User: The target is enterochelin esterase, or possibly one domain of it: MITPMLRPDLWGGLATHAGDALFETCYLLEFPASVRALRDHYNGSFEKFWEDFRSRPAMSKASDMPLINDWCMAACYSTDEDGTVQLPYDTRTGELRPEIWERWLRWDPVRMVPAHAEGLRSLKAIYIDAGNRDQFYLDLGAEAFKRELEKIGVKDIFFELFDGTHSAIEYRYPLSLKYLAERLSPR

The starting design is a 63-residue minibinder: DLADEIVEVVRELLRNLGINPEKAREKMEELQELAEKFLRENGATEKRVVITTGFFELELSFN

Co-folded model of the target and the binder:
Amino acid sequence: MITPMLRPDLWGGLATHAGDALFETCYLLEFPASVRALRDHYNGSFEKFWEDFRSRPAMSKASDMPLINDWCMAACYSTDEDGTVQLPYDTRTGELRPEIWERWLRWDPVRMVPAHAEGLRSLKAIYIDAGNRDQFYLDLGAEAFKRELEKIGVKDIFFELFDGTHSAIEYRYPLSLKYLAERLSPR
Amino acid sequence: DLADEIVEVVRELLRNLGINPEKAREKMEELQELAEKFLRENGATEKRVVITTGFFELELSFN
Repeated sequence: MITPMLRPDLWGGLATHAGDALFETCYLLEFPASVRALRDHYNGSFEKFWEDFRSRPAMSKASDMPLINDWCMAACYSTDEDGTVQLPYDTRTGELRPEIWERWLRWDPVRMVPAHAEGLRSLKAIYIDAGNRDQFYLDLGAEAFKRELEKIGVKDIFFELFDGTHSAIEYRYPLSLKYLAERLSPR
Repeated sequence: DLADEIVEVVRELLRNLGINPEKAREKMEELQELAEKFLRENGATEKRVVITTGFFELELSFN
């Protein structure tokens, strides 16, 4: 969702299928599980997890995915200028690090809408959908993003909460492409 | 049917994401080509489009 906001003059349409939005519902709720995994398997050390993970030929432990997801997001949202990747929680206690978390929130599409209003208003087609039982609550995130678009006067939005989870949603892709094609055609 | 091809390529992409990075890249490129073909065949003339999911972001350019 962020790319059209950053380069609005180059974009005609946006489609999102269960895109990450409303970070306090799609990210924040996952952190306690990550901290427990670090405590139980790595003595509270992300560095020990990273060493163990890189030493294995595959992602072979159940806790690997949440921790890798945390790191990937932190690399995107909260890397310092010197290259240090910051996590938004204390790896030993699970306490939120509010100065780091605020840096993540700056990238939340819900919060970025007002600052990018002109670019978003210029889009000819906006398609938003999410599963109504999405495990990361991206139905709630999709609704929040739509509300922010409506606040800046963007009303022509395709929006659907379909019957589904976060998984097995690939059948939705032709639907967004069809919508985009119809809206981006000169006819 | 192009729509069916797109669904299958997305399915393969998701199956390999985080497991086989080389295969995932191959499927991402294939998805880009199929989606651009779909948009062109249906008369789209816009410069750039982005499709975003919780799994990946696909940028299309077809002008």

Where does it sit?

Expert: The binder's first strand pairs with the target strand running from Gly12 to His17. Its two helices lie against the target's helical stretch from Glu170 to Leu184, where hydrophobic Tyr173, Pro174 and Leu177 sit between charged Glu170 and Lys178. All structures and outcomes here are computed, not measured.

User: Which direction does binding move with F55W?

Expert: Nowhere; predicted binding stays about flat. Phe55, in a binder loop, rests against target His166. Tryptophan keeps that contact and adds a hydrogen bond to it, without evident benefit. The starting design remains the incumbent, the best so far and the base for the next candidate.

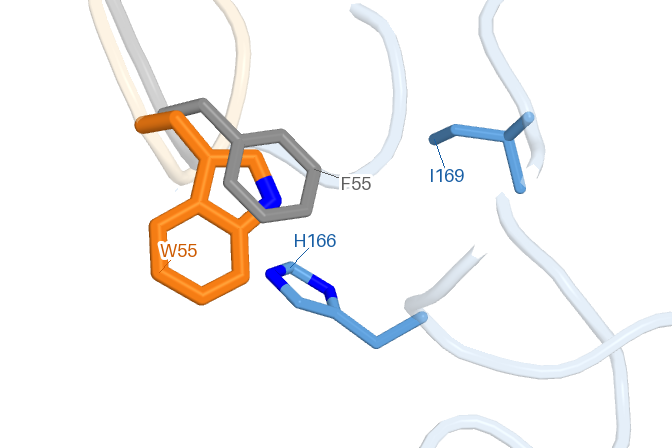
F55W beside target His166 and Ile169, with the old side chain gray, the new one orange and target residues blue. These views use one predicted model apiece and draw its polar contacts as dashes; a bond that most other predictions lack is treated as absent in the text.

User: Should I prioritize F38Y with R48E?

Expert: There is no particular reason to; predicted binding is essentially unchanged. On the binder's second helix, Tyr38 covers target Leu177 and Lys178 as phenylalanine does. On its first strand, Glu48 removes a positive charge near target Arg7, but gives up Arg48's packing against target Leu10 and Trp11 and its backbone bond to Gly12. These effects may cancel, and the incumbent stays.

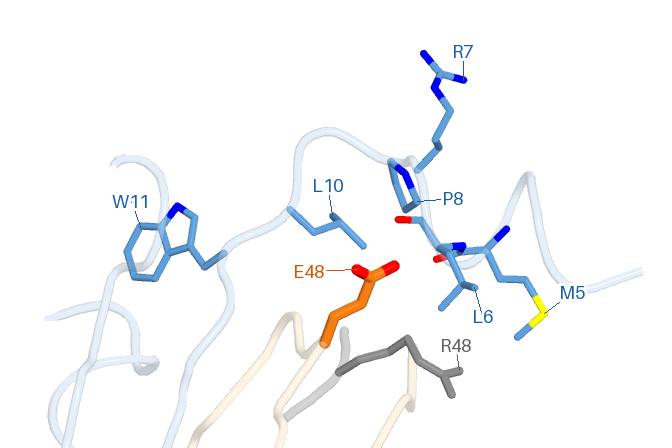
R48E near target Arg7, Leu10 and Trp11.

User: True or false: E46A changes binding very little.

Expert: False; predicted binding improves. Glu46, in the loop before the binder's first strand, touches target Leu184 and forms a salt bridge with target Lys124. Alanine keeps only the Leu184 contact, while binder Thr45 gains a hydrogen bond to that leucine's backbone. A small side chain may let the loop settle better, outweighing the lost bridge. E46A is carried forward.

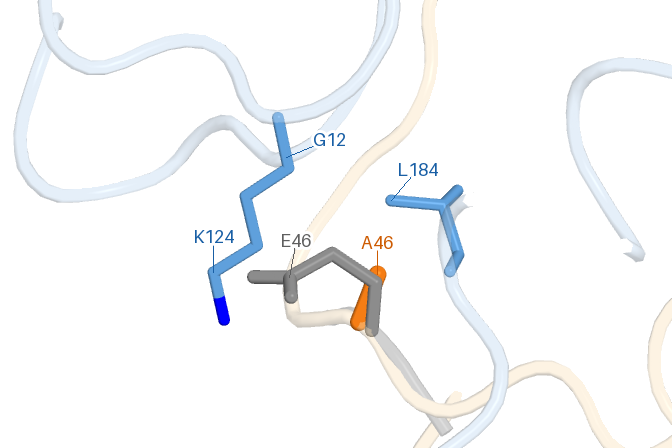
E46A with target Gly12, Lys124 and Leu184.

User: Rank F38Q plus R48E against the incumbent.

Expert: The incumbent is predicted to bind more strongly, and stays. The candidate has no reliable placement, so its contacts are unknown. Since R48E is tolerated alongside Tyr38, losing the aromatic ring over target Leu177 and Lys178 is a plausible cause, though F38Q is not tried alone.

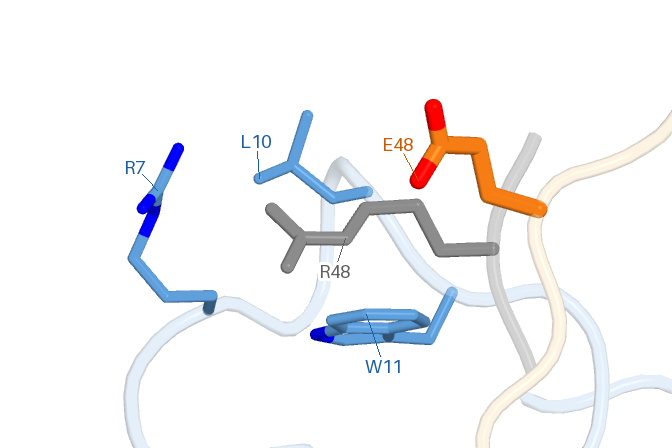
R48E with target Arg7, Leu10 and Trp11.

User: Would you keep or drop a candidate with V10L, A44H and F55Y?

Expert: Drop it; modelled binding suffers. In the incumbent, Val10 meets target Glu170 and Tyr173, Ala44 meets target Leu184, and Phe55 meets target His166. All three replacements are larger, so crowding is possible, but the pose is too uncertain to blame any one swap.

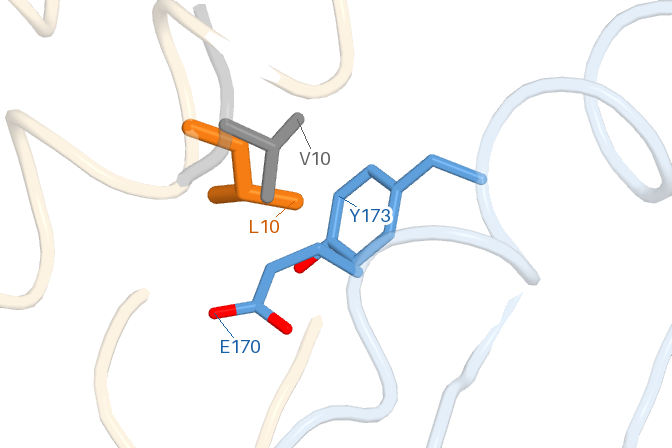
V10L beside target Glu170 and Tyr173.

User: Classify binding with A3E and L14K as increased, decreased or unchanged.

Expert: Increased, in the prediction. Both sit on the binder's first helix. Glu3 retains alanine's contact with target Pro174 and adds a salt bridge to Lys178. Where Leu14 only grazes target Glu170, Lys14 lies against it and pairs with its charge. Complementary charges probably help, though their shares cannot be separated here. Both swaps join the incumbent.

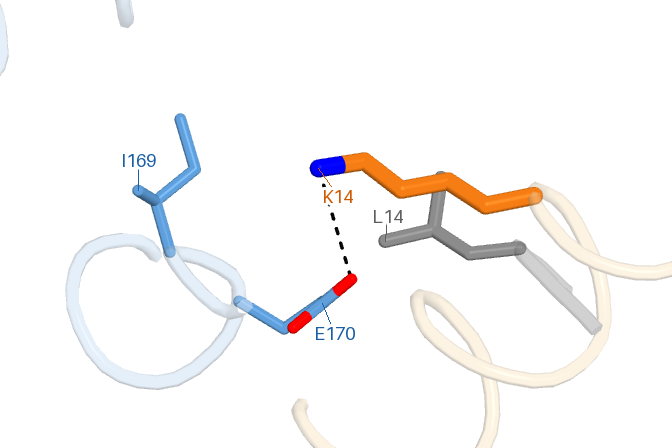
L14K near target Ile169 and Glu170.

User: Which way does binding move with V49Q and T52S?

Expert: Sharply downward, by prediction, so the incumbent stands. Both lie in the binder's pairing strand. Val49 touches target Gly13, whereas Gln49 touches Leu184, and binder Thr45 loses its side-chain bond to that leucine. Ser52 keeps the backbone bonds to target Ala15 and His17 but shifts its packing from Thr16 to Met1. Valine and threonine are beta-branched, a shape that favors strands, so losing both may weaken the pairing.

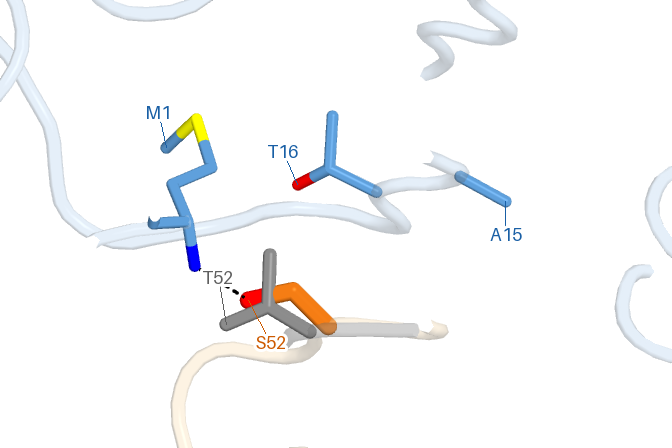
T52S with target Met1, Ala15 and Thr16.

User: Does I6V with K14I deserve priority?

Expert: Not particularly; expected binding is about the same, and neither swap is kept. On the binder's first helix, Val6 retains isoleucine's contact with target Leu177 and adds Pro174. Ile14 still touches target Glu170 but cannot form the salt bridge. That suggests the bridge is dispensable, unless Val6 compensates.

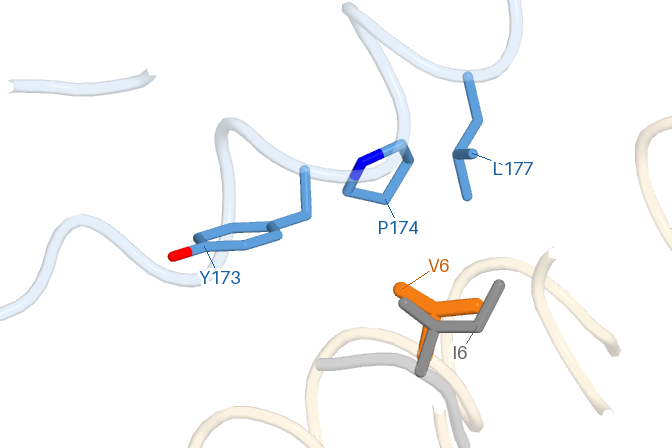
I6V beside target Tyr173, Pro174 and Leu177.

User: True or false: V49A makes little difference to binding.

Expert: True, as modelled, so the incumbent keeps Val49. Alanine touches target Gly13 just as valine does. Branching here therefore seems unnecessary, and the earlier large loss more likely involves introducing glutamine, T52S, or their combination.

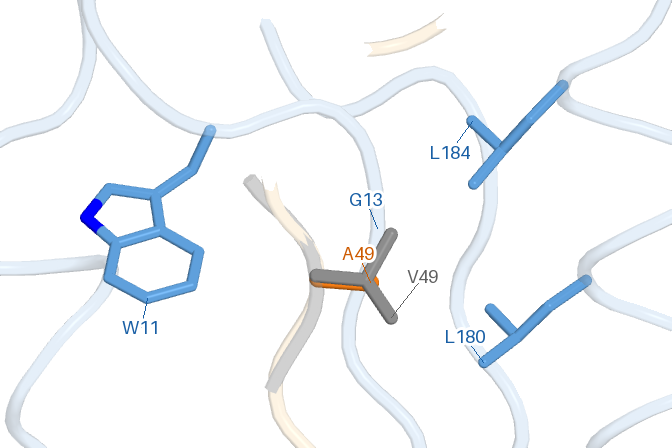
V49A among target Trp11, Gly13, Leu180 and Leu184.

User: Which binds more strongly, the incumbent or a candidate with E3A, I51F and T52S?

Expert: The incumbent, according to the prediction, so it stays. Binder Ala3 forfeits the salt bridge to target Lys178. In the strand, Phe51 keeps target Ala15, Tyr173 and Leu177 but trades Leu180 for His17, while Ser52 retains threonine's contacts. The lost bridge or the bulkier ring could be responsible, and serine is not ruled out.

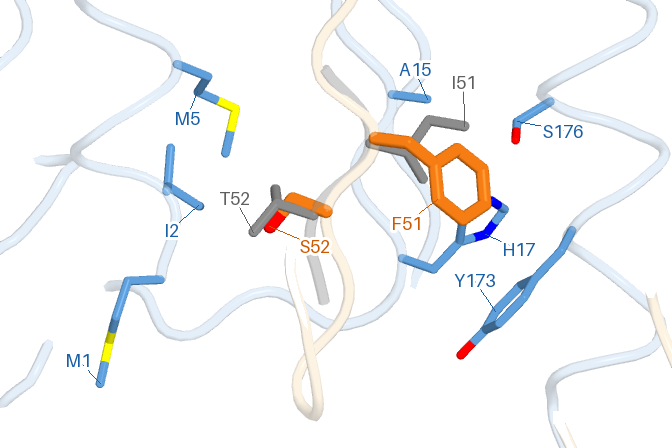
I51F and T52S near target Met1, Ala15, His17 and Tyr173.

User: Keep or drop E3A, G18L and T45Y together?

Expert: Drop them; predicted binding falls. Gly18, on the binder's first helix, hardly reaches the target, whereas leucine contacts its hydrophobic Met59, Met65 and Ile68. However, Ala3 loses the bridge to target Lys178, and Tyr45 loses threonine's side-chain hydrogen bond to the backbone of target Leu184. Those losses may outweigh the added packing.

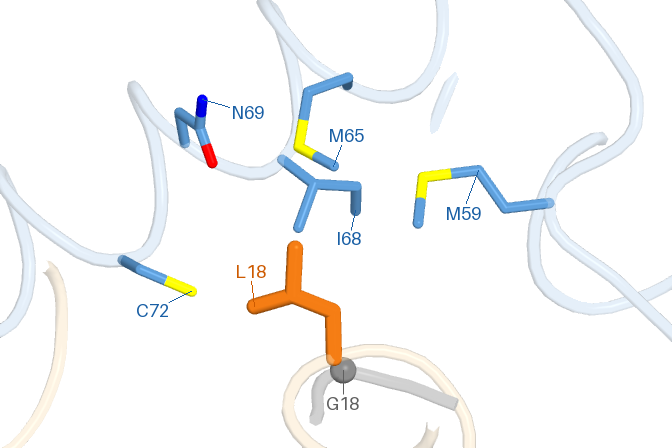
G18L with target Met59, Met65, Ile68 and Cys72.

User: How would you classify the effect of V10G?

Expert: Computed binding is increased, and Gly10 enters the incumbent. Valine presses against target Glu170 and Tyr173, which glycine scarcely reaches. Target Tyr173 exchanges contact with binder Ile51 for Thr53, and binder Gly54 gains a backbone bond to target His17 as Thr53 loses its own bond there. Less bulk may ease the fit, but the contacts do not clearly explain the gain, and glycine usually destabilizes helices.

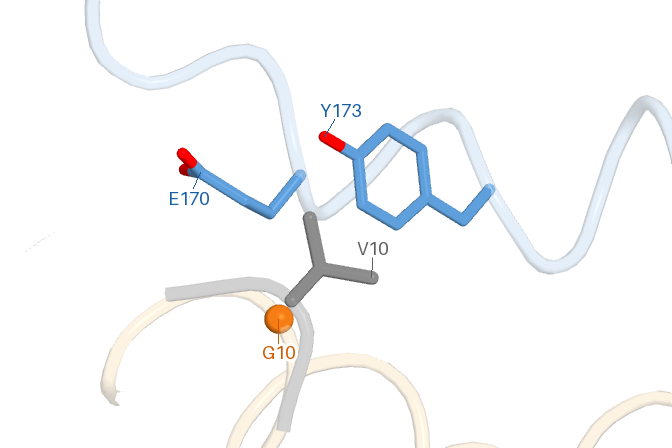
V10G beside target Glu170 and Tyr173.

User: Where does binding go with E3A, G10V and A46E?

Expert: Far downward in the prediction, so the incumbent holds. All three restore starting residues. Ala3 loses the bridge to target Lys178, Val10 returns bulk beside target Glu170 and Tyr173, and Glu46 only brushes target Leu184, which binder Ala44 also stops contacting. This agrees with the separate gains from V10G and E46A, without apportioning the loss.

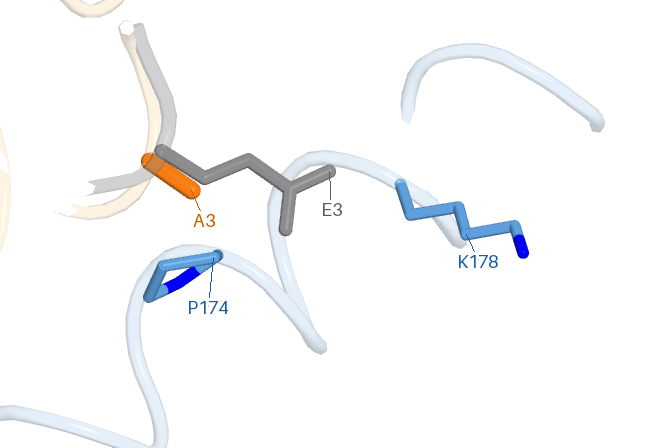
E3A near target Pro174 and Lys178.

User: Should I prioritize G18F with F55E?

Expert: Yes; predicted binding rises, and both are carried forward. Where glycine offers almost nothing, binder Phe18 covers target Met59, Met65, Ile68 and Cys72, a nonpolar, sulfur-rich patch well suited to an aromatic ring. Binder Glu55 keeps the contact with target His166 and adds a hydrogen bond. Because Trp55 also makes such a bond without benefit, Phe18 may matter more, but neither swap is isolated.

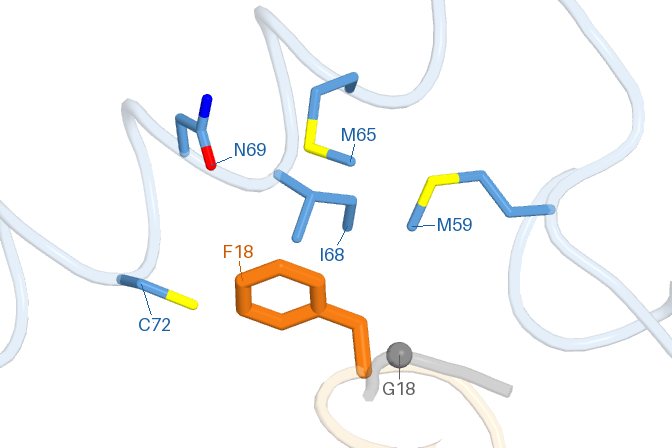
G18F with target Met59, Met65, Ile68 and Cys72.

User: True or false: V7I, M28H and G54S together change binding very little.

Expert: False; modelled binding improves, and all three are adopted. On the binder's first helix, Ile7 touches target Glu170, Tyr171 and Pro174, as valine does. Position 28, on its second helix, has no consistent target contact before or after. In the loop, Ser54 keeps the backbone bond to target Ala18, and its hydroxyl bonds to His166, although binder Glu55 loses its packing there. Binder Arg11 also regains a salt bridge with target Glu170. The added polar contacts may explain the gain, but the credit belongs to the set.

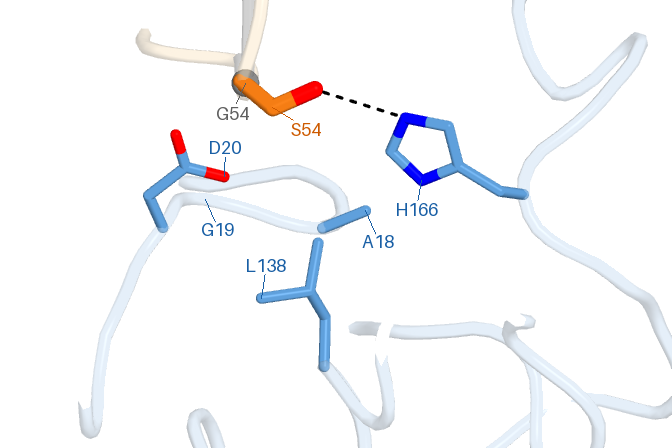
G54S near target Ala18, Asp20 and His166.

User: Which design is best overall?

Expert: That last candidate, which is predicted to bind far better than the start, with a confidently modelled interface. It carries A3E, V7I, V10G, L14K, G18F, M28H, E46A, G54S and F55E: DLEDEIIEVGRELKRNLFINPEKAREKHEELQELAEKFLRENGATAKRVVITTSEFELELSFN

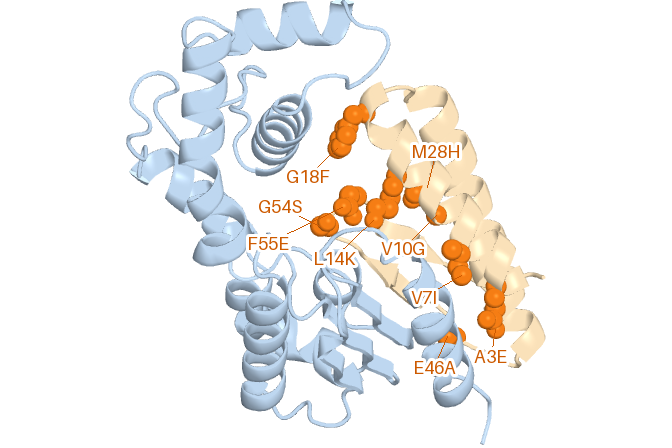
The final complex, with the target pale blue, the binder pale orange and side chains that differ from the start as orange spheres.

User: What does this target want from a binder?

Expert: The predictions favor a strand, with binder Val50, Ile51 and Thr52, paired along target Gly13 to His17, and hydrophobic binder Ile6, Phe38 and Leu39 around target Leu177. On the binder's first helix, they favor an acid at 3 facing target Lys178 and an aromatic at 18 against the methionine patch. In the loop, they favor hydrogen-bonding side chains at 54 and 55 beside target His166. Those helix and loop preferences come from combined swaps, while the clearest single-swap evidence supports small residues, glycine at binder position 10 and alanine at 46. Position 14 appears to accept lysine or isoleucine, and 49 valine or alanine.

The predictions disfavor combinations that remove binder Glu3, add bulk at 10, replace the ring at 38 with glutamine, give up Thr45, or put glutamine at 49, phenylalanine at 51 or serine at 52 in the pairing strand.